Mutating an antibody against a Flavimaribacter protein

The target is a DUF3572 domain-containing protein from Flavimaribacter sediminis, possibly a single domain of it. The site is mostly helical, with hydrophobic patches among polar and charged residues.

Target sequence: MALCADILSWISANEEMMSRFWALSGLTPETLRDAAAQPGFAAGVFDFLANHEPTLLAYCEDRQISPQTIVNAWYSENGGPLPGANP

Starting antibody Fv: VH: EVQLVESGGGLVQPGGSLRLSCAASGFIQIPRYIHWVRQAPGKGLEWVASINPASGSTSYADSVKGRFTISADTSKNTAYLQMNSLRAEDTAVYYCARGATFHGYNGRILLWLDYWGQGTLVTVSS VL: DIQMTQSPSSLSASVGDRVTITCRASQSIGNNLAWYQQKPGKAPKLLIYSASLLESGVPSRFSGSRSGTDFTLTISSLQPEDFATYYCQQYDSSSGVVTFGQGTKVEIK

This is the structural model for those sequences.
Amino acid sequence: MALCADILSWISANEEMMSRFWALSGLTPETLRDAAAQPGFAAGVFDFLANHEPTLLAYCEDRQISPQTIVNAWYSENGGPLPGANP
Amino acid sequence: EVQLVESGGGLVQPGGSLRLSCAASGFIQIPRYIHWVRQAPGKGLEWVASINPASGSTSYADSVKGRFTISADTSKNTAYLQMNSLRAEDTAVYYCARGATFHGYNGRILLWLDYWGQGTLVTVSS
Amino acid sequence: DIQMTQSPSSLSASVGDRVTITCRASQSIGNNLAWYQQKPGKAPKLLIYSASLLESGVPSRFSGSRSGTDFTLTISSLQPEDFATYYCQQYDSSSGVVTFGQGTKVEIK
């Protein structure tokens, strides 16, 4: 989706965000394309913002959008309860 | 600014009950895991229980299973720990903490505790 | 359940020393490890998440690294405010179990 692609572009243009993204995801440039083709990739991208308020606010300030736009996309991709550590 | 405030601690006899509350406030955009972590005097940190308030999913340490129940009221941004059949070894400072997550593309979930309350003391003694 | 073995239990160091603290996981946990600092009478404070990421506002003298199932917290030049107890923490997403190391007390020599 277009919002997901814009977030990835923003991450790639910001060394601090890019470093954080690689560290969290465990992805590399070599594995990113295959991961991006998988179901659930967009949910992880929105989660990168929604679950970290400083990152969320930085993106939203740079793009001049409300944080609610990201939250709505996060709910749309996650659809329901967050994946839990249920036994 | 996110804040977590615990309440409900106190002195209780063995076999008694207490209910702890964890009220969250501040910039909260999505439902977050809430955890209870306790620390007995002079001891390390021991995880007690977790809840995902969006799904209601819970998990418990073996030491408290069957005696403690974690719950949440998302309309009040508050989690609770109902503690029954209390024992002397349950004496501790009880912290609540907020979970931050990253959902991996392979189904793994990373989790860390980014905000903590200041704790509430529970003393179980005759 | 995944066990976390934290070492040492305590250490004595001087201001300016390089300090290392280690946690070993009993099985692979990837990068799913966090480090916390706790001062007496205070709640724990997040230092490092995802094995190596520094939490906002944490001084850059703190760093985390991973080699397999071994995780290291390093303080490159110990400061007076760094005398505290440090804990590692992991999360097992398959069981929902959270596990802390037993802690490492860093004391003034």

All structures and binding effects described here are predictions, and none has been measured. Numbering is sequential along each chain. Antibody residues are marked VH or VL, and unmarked residues belong to the target.

What happens with VH Ala54 to Tyr and VH Gly104 to Leu? The alanine, in CDR-H2, only grazes Leu82, and the glycine, in CDR-H3, has no lasting contact. Predicted binding is improved, and this variant becomes the working design. The pose shifts, with the tyrosine against Tyr75 and the leucine against Ser25. Larger side chains probably fill unused space, though neither can be credited alone.

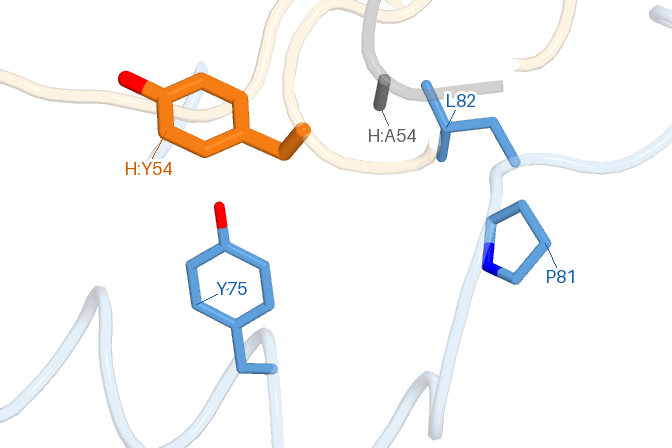
VH Ala54 to Tyr, with the old side chain gray, the new one orange, and target Tyr75, Pro81 and Leu82 blue. In every panel, a dashed line is a polar contact in that particular model; the text goes by what most predictions agree on, which may be fewer bonds.

What about VH Pro31 to Val, VH Asn106 to Asp and VH Leu111 to Glu? The CDR-H1 proline rests on Trp74 and Tyr75, while the two CDR-H3 residues make no steady contact. The calculation favors this variant, so all three mutations join the working design. In a shifted pose, the valine backbone hydrogen-bonds to Tyr75, perhaps helped by the amide hydrogen that proline lacks. The new acids stay off the target, so contacts cannot explain any part they play.

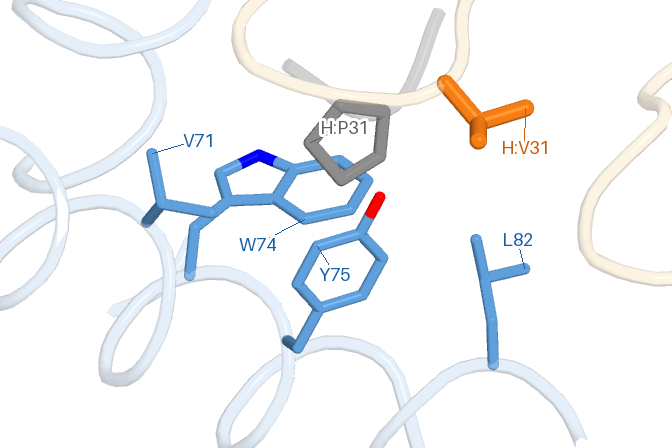
VH Pro31 to Val beside target Val71, Trp74 and Tyr75.

How do VH Gln29 to Gly, VH Tyr54 to Ala and VH Leu104 to Gly fare? The glutamine touches Leu56, the tyrosine Tyr75 and Pro81, and the leucine Ser25. Predicted affinity is much lower. The pose moves, the glycines merely brush the target and the alanine disengages, suggesting lost packing across the VH loops.

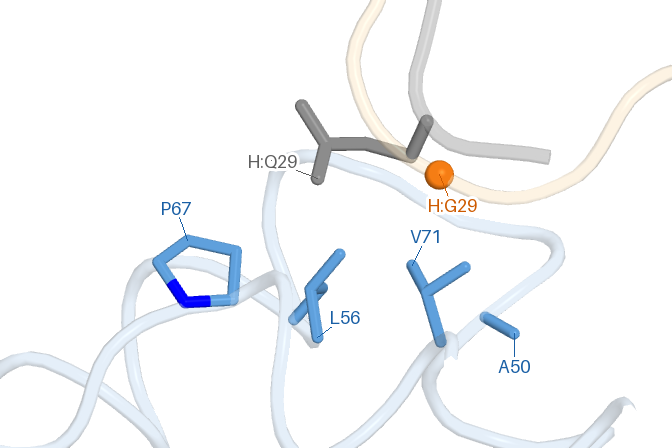
VH Gln29 to Gly near target Ala50, Leu56 and Val71.

What if VH Gln29 to Phe accompanies VH Leu104 to Gly, changing the contacts with Leu56 and Ser25? Predicted binding is reduced. The phenylalanine finds no stable partner, the glycine only skims Gly40, and VH Ile30 leaves Ala50 and Val71. Added bulk seems of little use without a surface to meet.

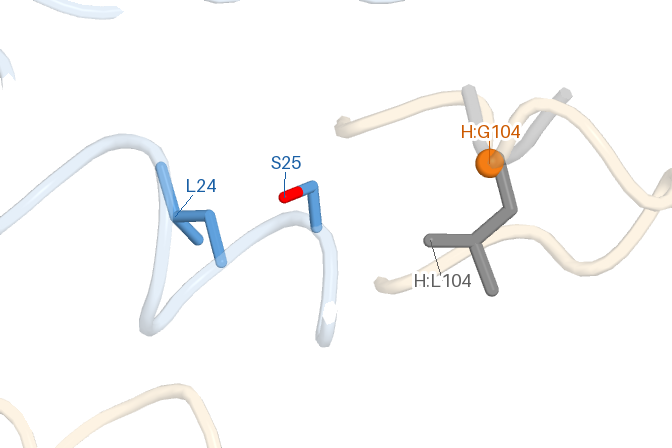
VH Leu104 to Gly beside target Leu24 and Ser25.

What follows from VH Val31 to Pro, VH Tyr54 to Ala and VH Leu104 to Gly? These reversions replace residues touching Tyr75, Pro81 and Ser25. The modelled interface deteriorates sharply. Proline meets Trp74 and Leu82 but lacks the backbone bond, and the small residues lose touch. The retained acids apparently cannot compensate.

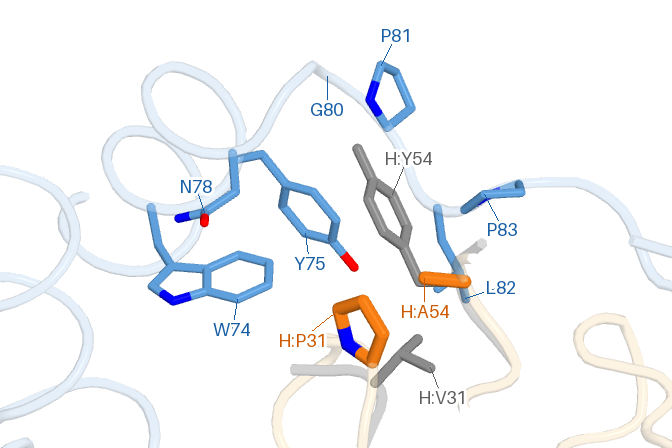
VH Tyr54 to Ala and VH Val31 to Pro near target Trp74, Tyr75, Pro81 and Leu82.

How does the interface respond to VH Ile30 to Leu, VH Thr101 to Trp and VH Tyr105 to Arg? The isoleucine nestles among Ala50, Val71, Trp74 and Tyr75, the threonine backbone bonds to Asn51, and the tyrosine covers Leu27, Ala35, Gln38 and Phe41. The variant is strongly disfavored by the calculation. In a shifted pose, tryptophan adds contacts, including a hydrogen bond to Asp47, but leucine keeps only Val71 and arginine only Leu27 and Ala35. The lost packing probably outweighs the gain.

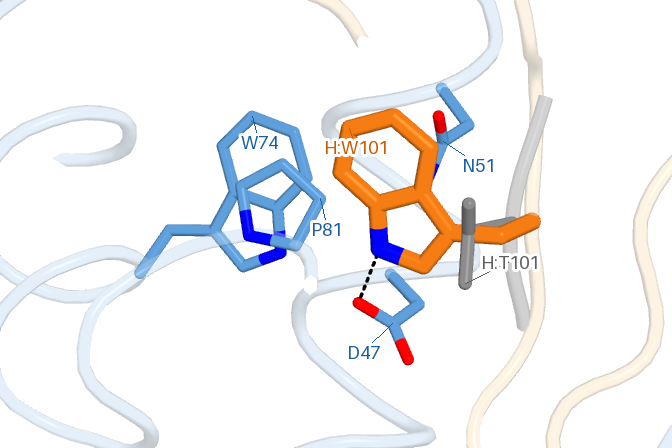
VH Thr101 to Trp among target Asp47, Asn51, Trp74 and Pro81.

What do VH Arg32 to Ile and VH Phe102 to Asn do? The arginine hydrogen-bonds to Asn51 and forms a salt bridge with Glu53, while the phenylalanine lies against Leu24, Ser25, Gly44 and Phe48. Predicted affinity is far lower. The pose changes, isoleucine meets Trp74, and asparagine makes only glancing contact. Losing a charge pair and an aromatic anchor is the likely cost.

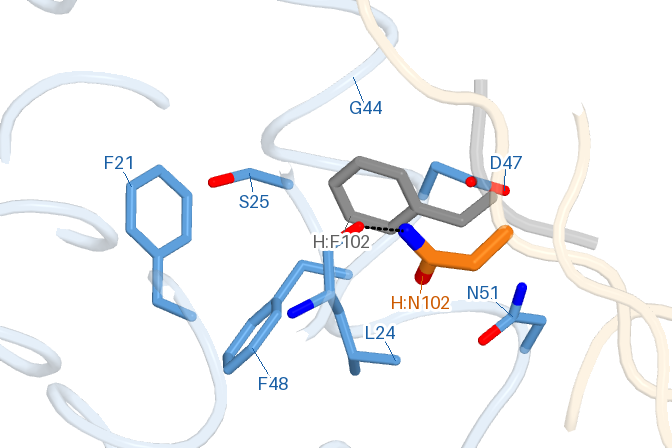
VH Phe102 to Asn near target Leu24, Ser25, Gly44 and Phe48.

And if VH Phe102 to Asn comes with VH Leu110 to Lys and VL Tyr49 to Ala? All three old residues touch Leu24, and the framework tyrosine also hydrogen-bonds to Arg20. Predicted binding is greatly reduced. Lysine bonds to the Leu24 backbone, but asparagine hardly engages and alanine loses contact. One polar link seems a poor substitute for hydrophobic cover.

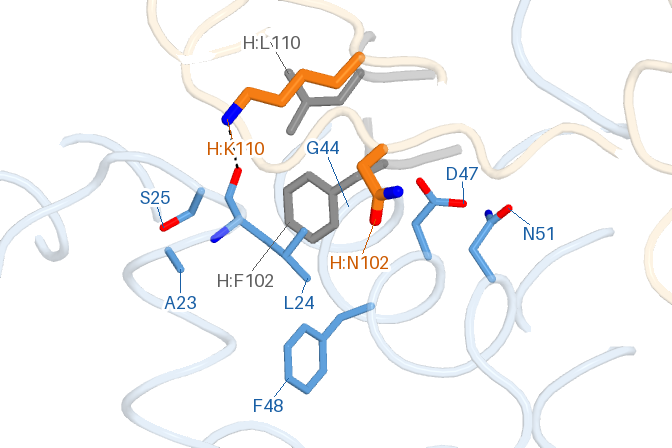
VH Phe102 to Asn and VH Leu110 to Lys around target Leu24 and Phe48.

What comes of VH Leu104 to Phe, VH Leu110 to Tyr and VL Ser52 to Lys? The leucines contact Ser25 and Leu24 respectively, and the CDR-L2 serine grazes Ala23. The combination is computed to be very unfavorable. Phenylalanine keeps Ser25, but the others find no steady partner. The pose shifts and VH Arg32 and VH Arg98 lose their salt bridges to Glu53, possibly because the larger rings fit poorly.

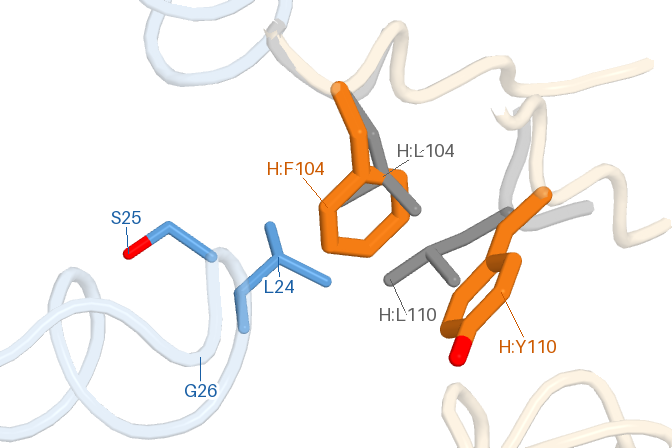
VH Leu104 to Phe and VH Leu110 to Tyr beside target Leu24, Ser25 and Gly26.

How about VH Val31 to Met, VH His103 to Ser and VH Leu110 to Lys? The valine bonds to Tyr75, the histidine touches Ala43 and both lies against and hydrogen-bonds to Asp47, and the leucine covers Leu24. Predicted affinity is lower. Methionine loses contact, serine keeps the Asp47 bonds with less packing, and lysine bonds to the backbone of Ala23 and Leu24. Those polar links may limit the damage.

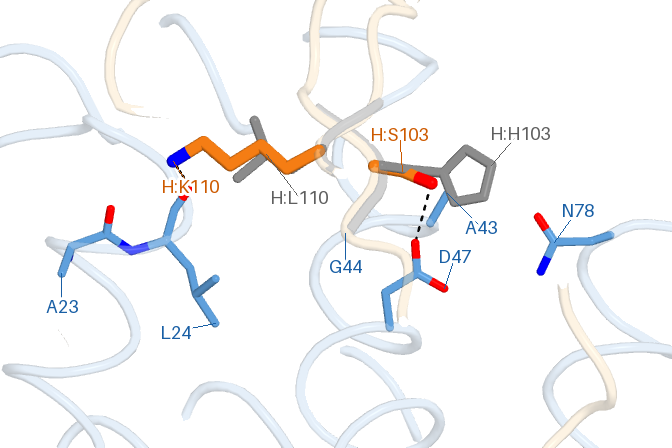
VH His103 to Ser and VH Leu110 to Lys near target Ala23, Leu24, Ala43 and Asp47.

Where do VH Ile30 to Leu and VH His103 to Gln lead? The old residues engage the patch around Trp74 and the Asp47 region, respectively. The modelled interface deteriorates greatly. Leucine again holds only Val71, and glutamine keeps the backbone bond to Asp47 without the side-chain one. Both branching and hydrogen-bond geometry may matter.

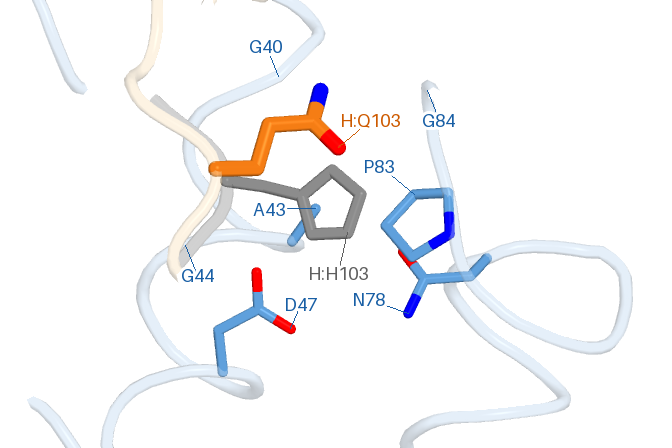
VH His103 to Gln beside target Ala43 and Asp47.

What is the effect of VH Tyr54 to Ala with VH Glu111 to Leu? The tyrosine lies on Tyr75 and Pro81, while the glutamate has no steady partner. The calculation disfavors the pair. Neither new residue holds a contact, and the pose shifts. Lost ring packing is the simplest explanation, although the charge change could contribute.

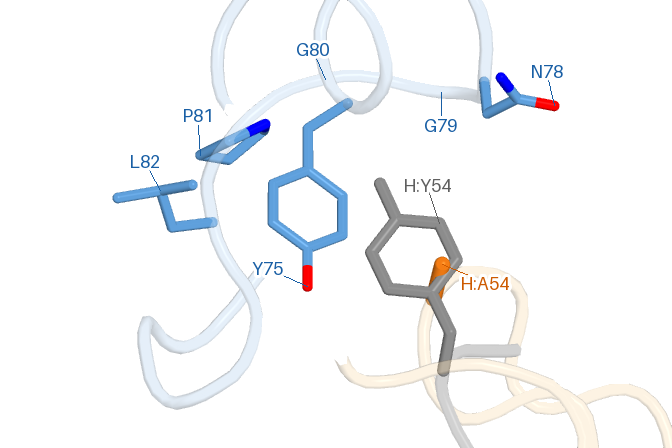
VH Tyr54 to Ala near target Tyr75 and Pro81.

How do VH Thr101 to Ala, VL Asn31 to Leu and VL Tyr49 to Glu turn out? The old residues hydrogen-bond to Asn51, the Ala23 backbone and Arg20, respectively, and the tyrosine also touches Leu24. Predicted binding is sharply reduced. In a shifted pose, alanine keeps the backbone bond and glutamate forms a salt bridge with Arg20. That apparently fails to repay the lost Ala23 bond and ring packing.

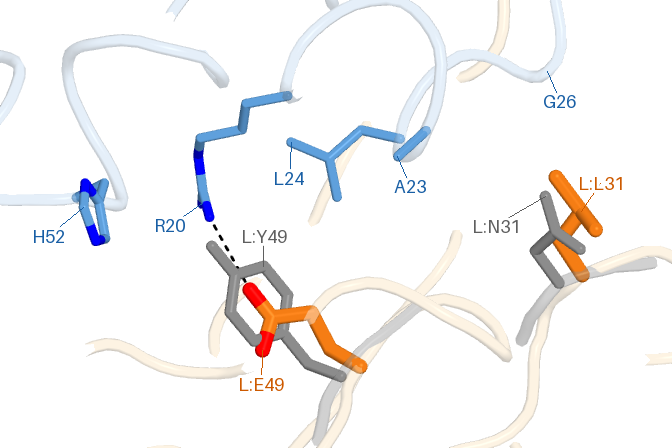
VL Tyr49 to Glu and VL Asn31 to Leu near target Arg20, Ala23 and Leu24.

What results from VH Arg32 to Leu, VH Phe102 to Tyr and VL Asn31 to Leu? The arginine engages Asn51 and Glu53, the phenylalanine the surface around Phe48, and the asparagine Ala23. Predicted affinity is much lower. Tyrosine preserves the ring's contacts and adds Asp47, but the leucines cannot replace the polar bonds. The pose moves and VH Arg98 also loses Glu53, so lost charge pairing is a plausible cause.

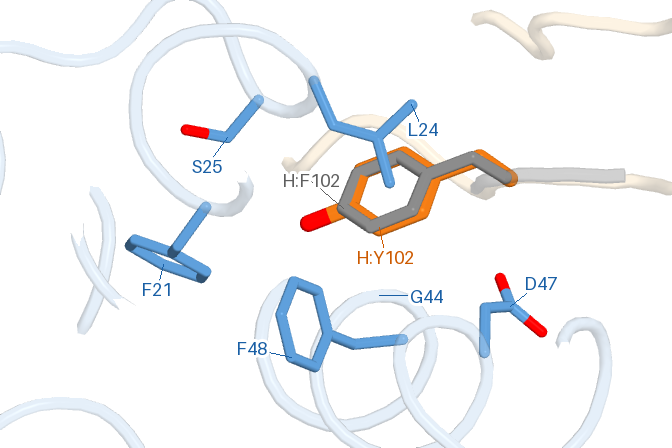
VH Phe102 to Tyr among target Leu24, Gly44, Asp47 and Phe48.

What if VH Phe102 to Tyr comes instead with VH Leu104 to Ile and VH Tyr105 to Phe? The old residues span Leu24, Ser25, Phe48 and the patch around Phe41. This variant is computed to be highly unfavorable. Tyrosine loses Ser25 and Gly44, isoleucine scarcely reaches the target, and phenylalanine loses Gln38 and Phe41. The Glu53 salt bridges vanish as the pose shifts, suggesting that CDR-H3 depends on precise shape.

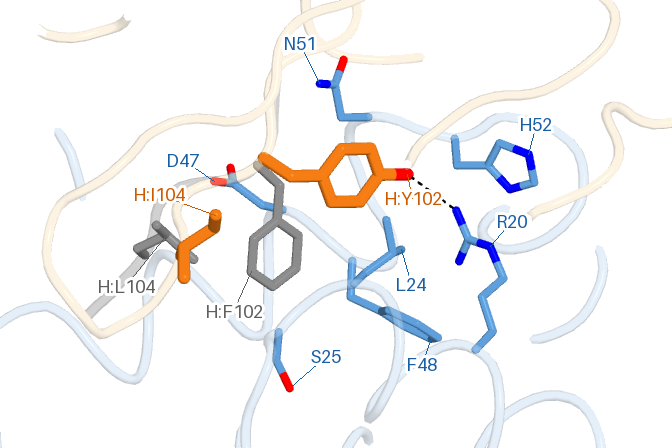
VH Phe102 to Tyr and VH Leu104 to Ile near target Leu24, Ser25 and Phe48.

What about VH Leu110 to Tyr with VL Leu53 to Arg? Both leucines touch Leu24, and the VL one also meets Arg20 and Ala23. The calculation strongly disfavors the variant. Tyrosine only brushes Leu24, arginine keeps just Ala23, and VH Trp112 leaves Leu24. The hydrophobic cluster probably loosens, and Arg20 may repel the new charge.

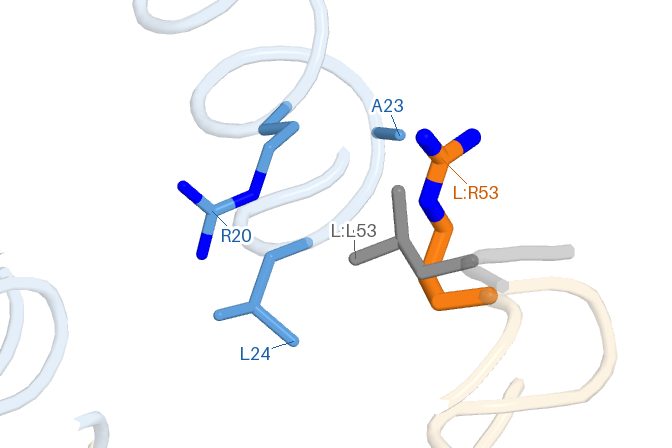
VL Leu53 to Arg beside target Arg20, Ala23 and Leu24.

The best design is the second variant, carrying VH Pro31 to Val, VH Ala54 to Tyr, VH Gly104 to Leu, VH Asn106 to Asp and VH Leu111 to Glu. Its predicted binding is greatly improved over the start, and its interface is modelled with confidence.

Final sequence: VH: EVQLVESGGGLVQPGGSLRLSCAASGFIQIVRYIHWVRQAPGKGLEWVASINPYSGSTSYADSVKGRFTISADTSKNTAYLQMNSLRAEDTAVYYCARGATFHLYDGRILEWLDYWGQGTLVTVSS VL: DIQMTQSPSSLSASVGDRVTITCRASQSIGNNLAWYQQKPGKAPKLLIYSASLLESGVPSRFSGSRSGTDFTLTISSLQPEDFATYYCQQYDSSSGVVTFGQGTKVEIK

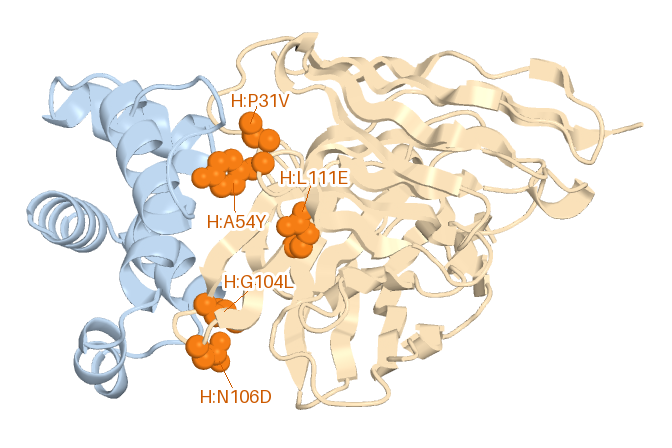
The final complex, with the target pale blue, the antibody pale orange and the mutated side chains as orange spheres.

Because the mutations come in groups, the preferences of single positions remain inferences. The predictions favor close-fitting hydrophobic side chains: VH Ile30 and VH Tyr54 around Tyr75, VH Phe102 against Phe48, VH Leu104 on Ser25, VH Tyr105 by Phe41, and VH Leu110, VH Trp112, VL Tyr49 and VL Leu53 around Leu24. They also favor VH Arg32 and VH Arg98 opposite Glu53, with hydrogen bonds from VH His103 to Asp47, VL Asn31 to Ala23, and the backbones of VH Val31 and VH Thr101 to Tyr75 and Asn51. They disfavor shrinking the packing residues, removing the partners of Glu53, and replacing the cover on Leu24 with charged or bulkier groups. Even swaps between similar side chains call for caution at this interface.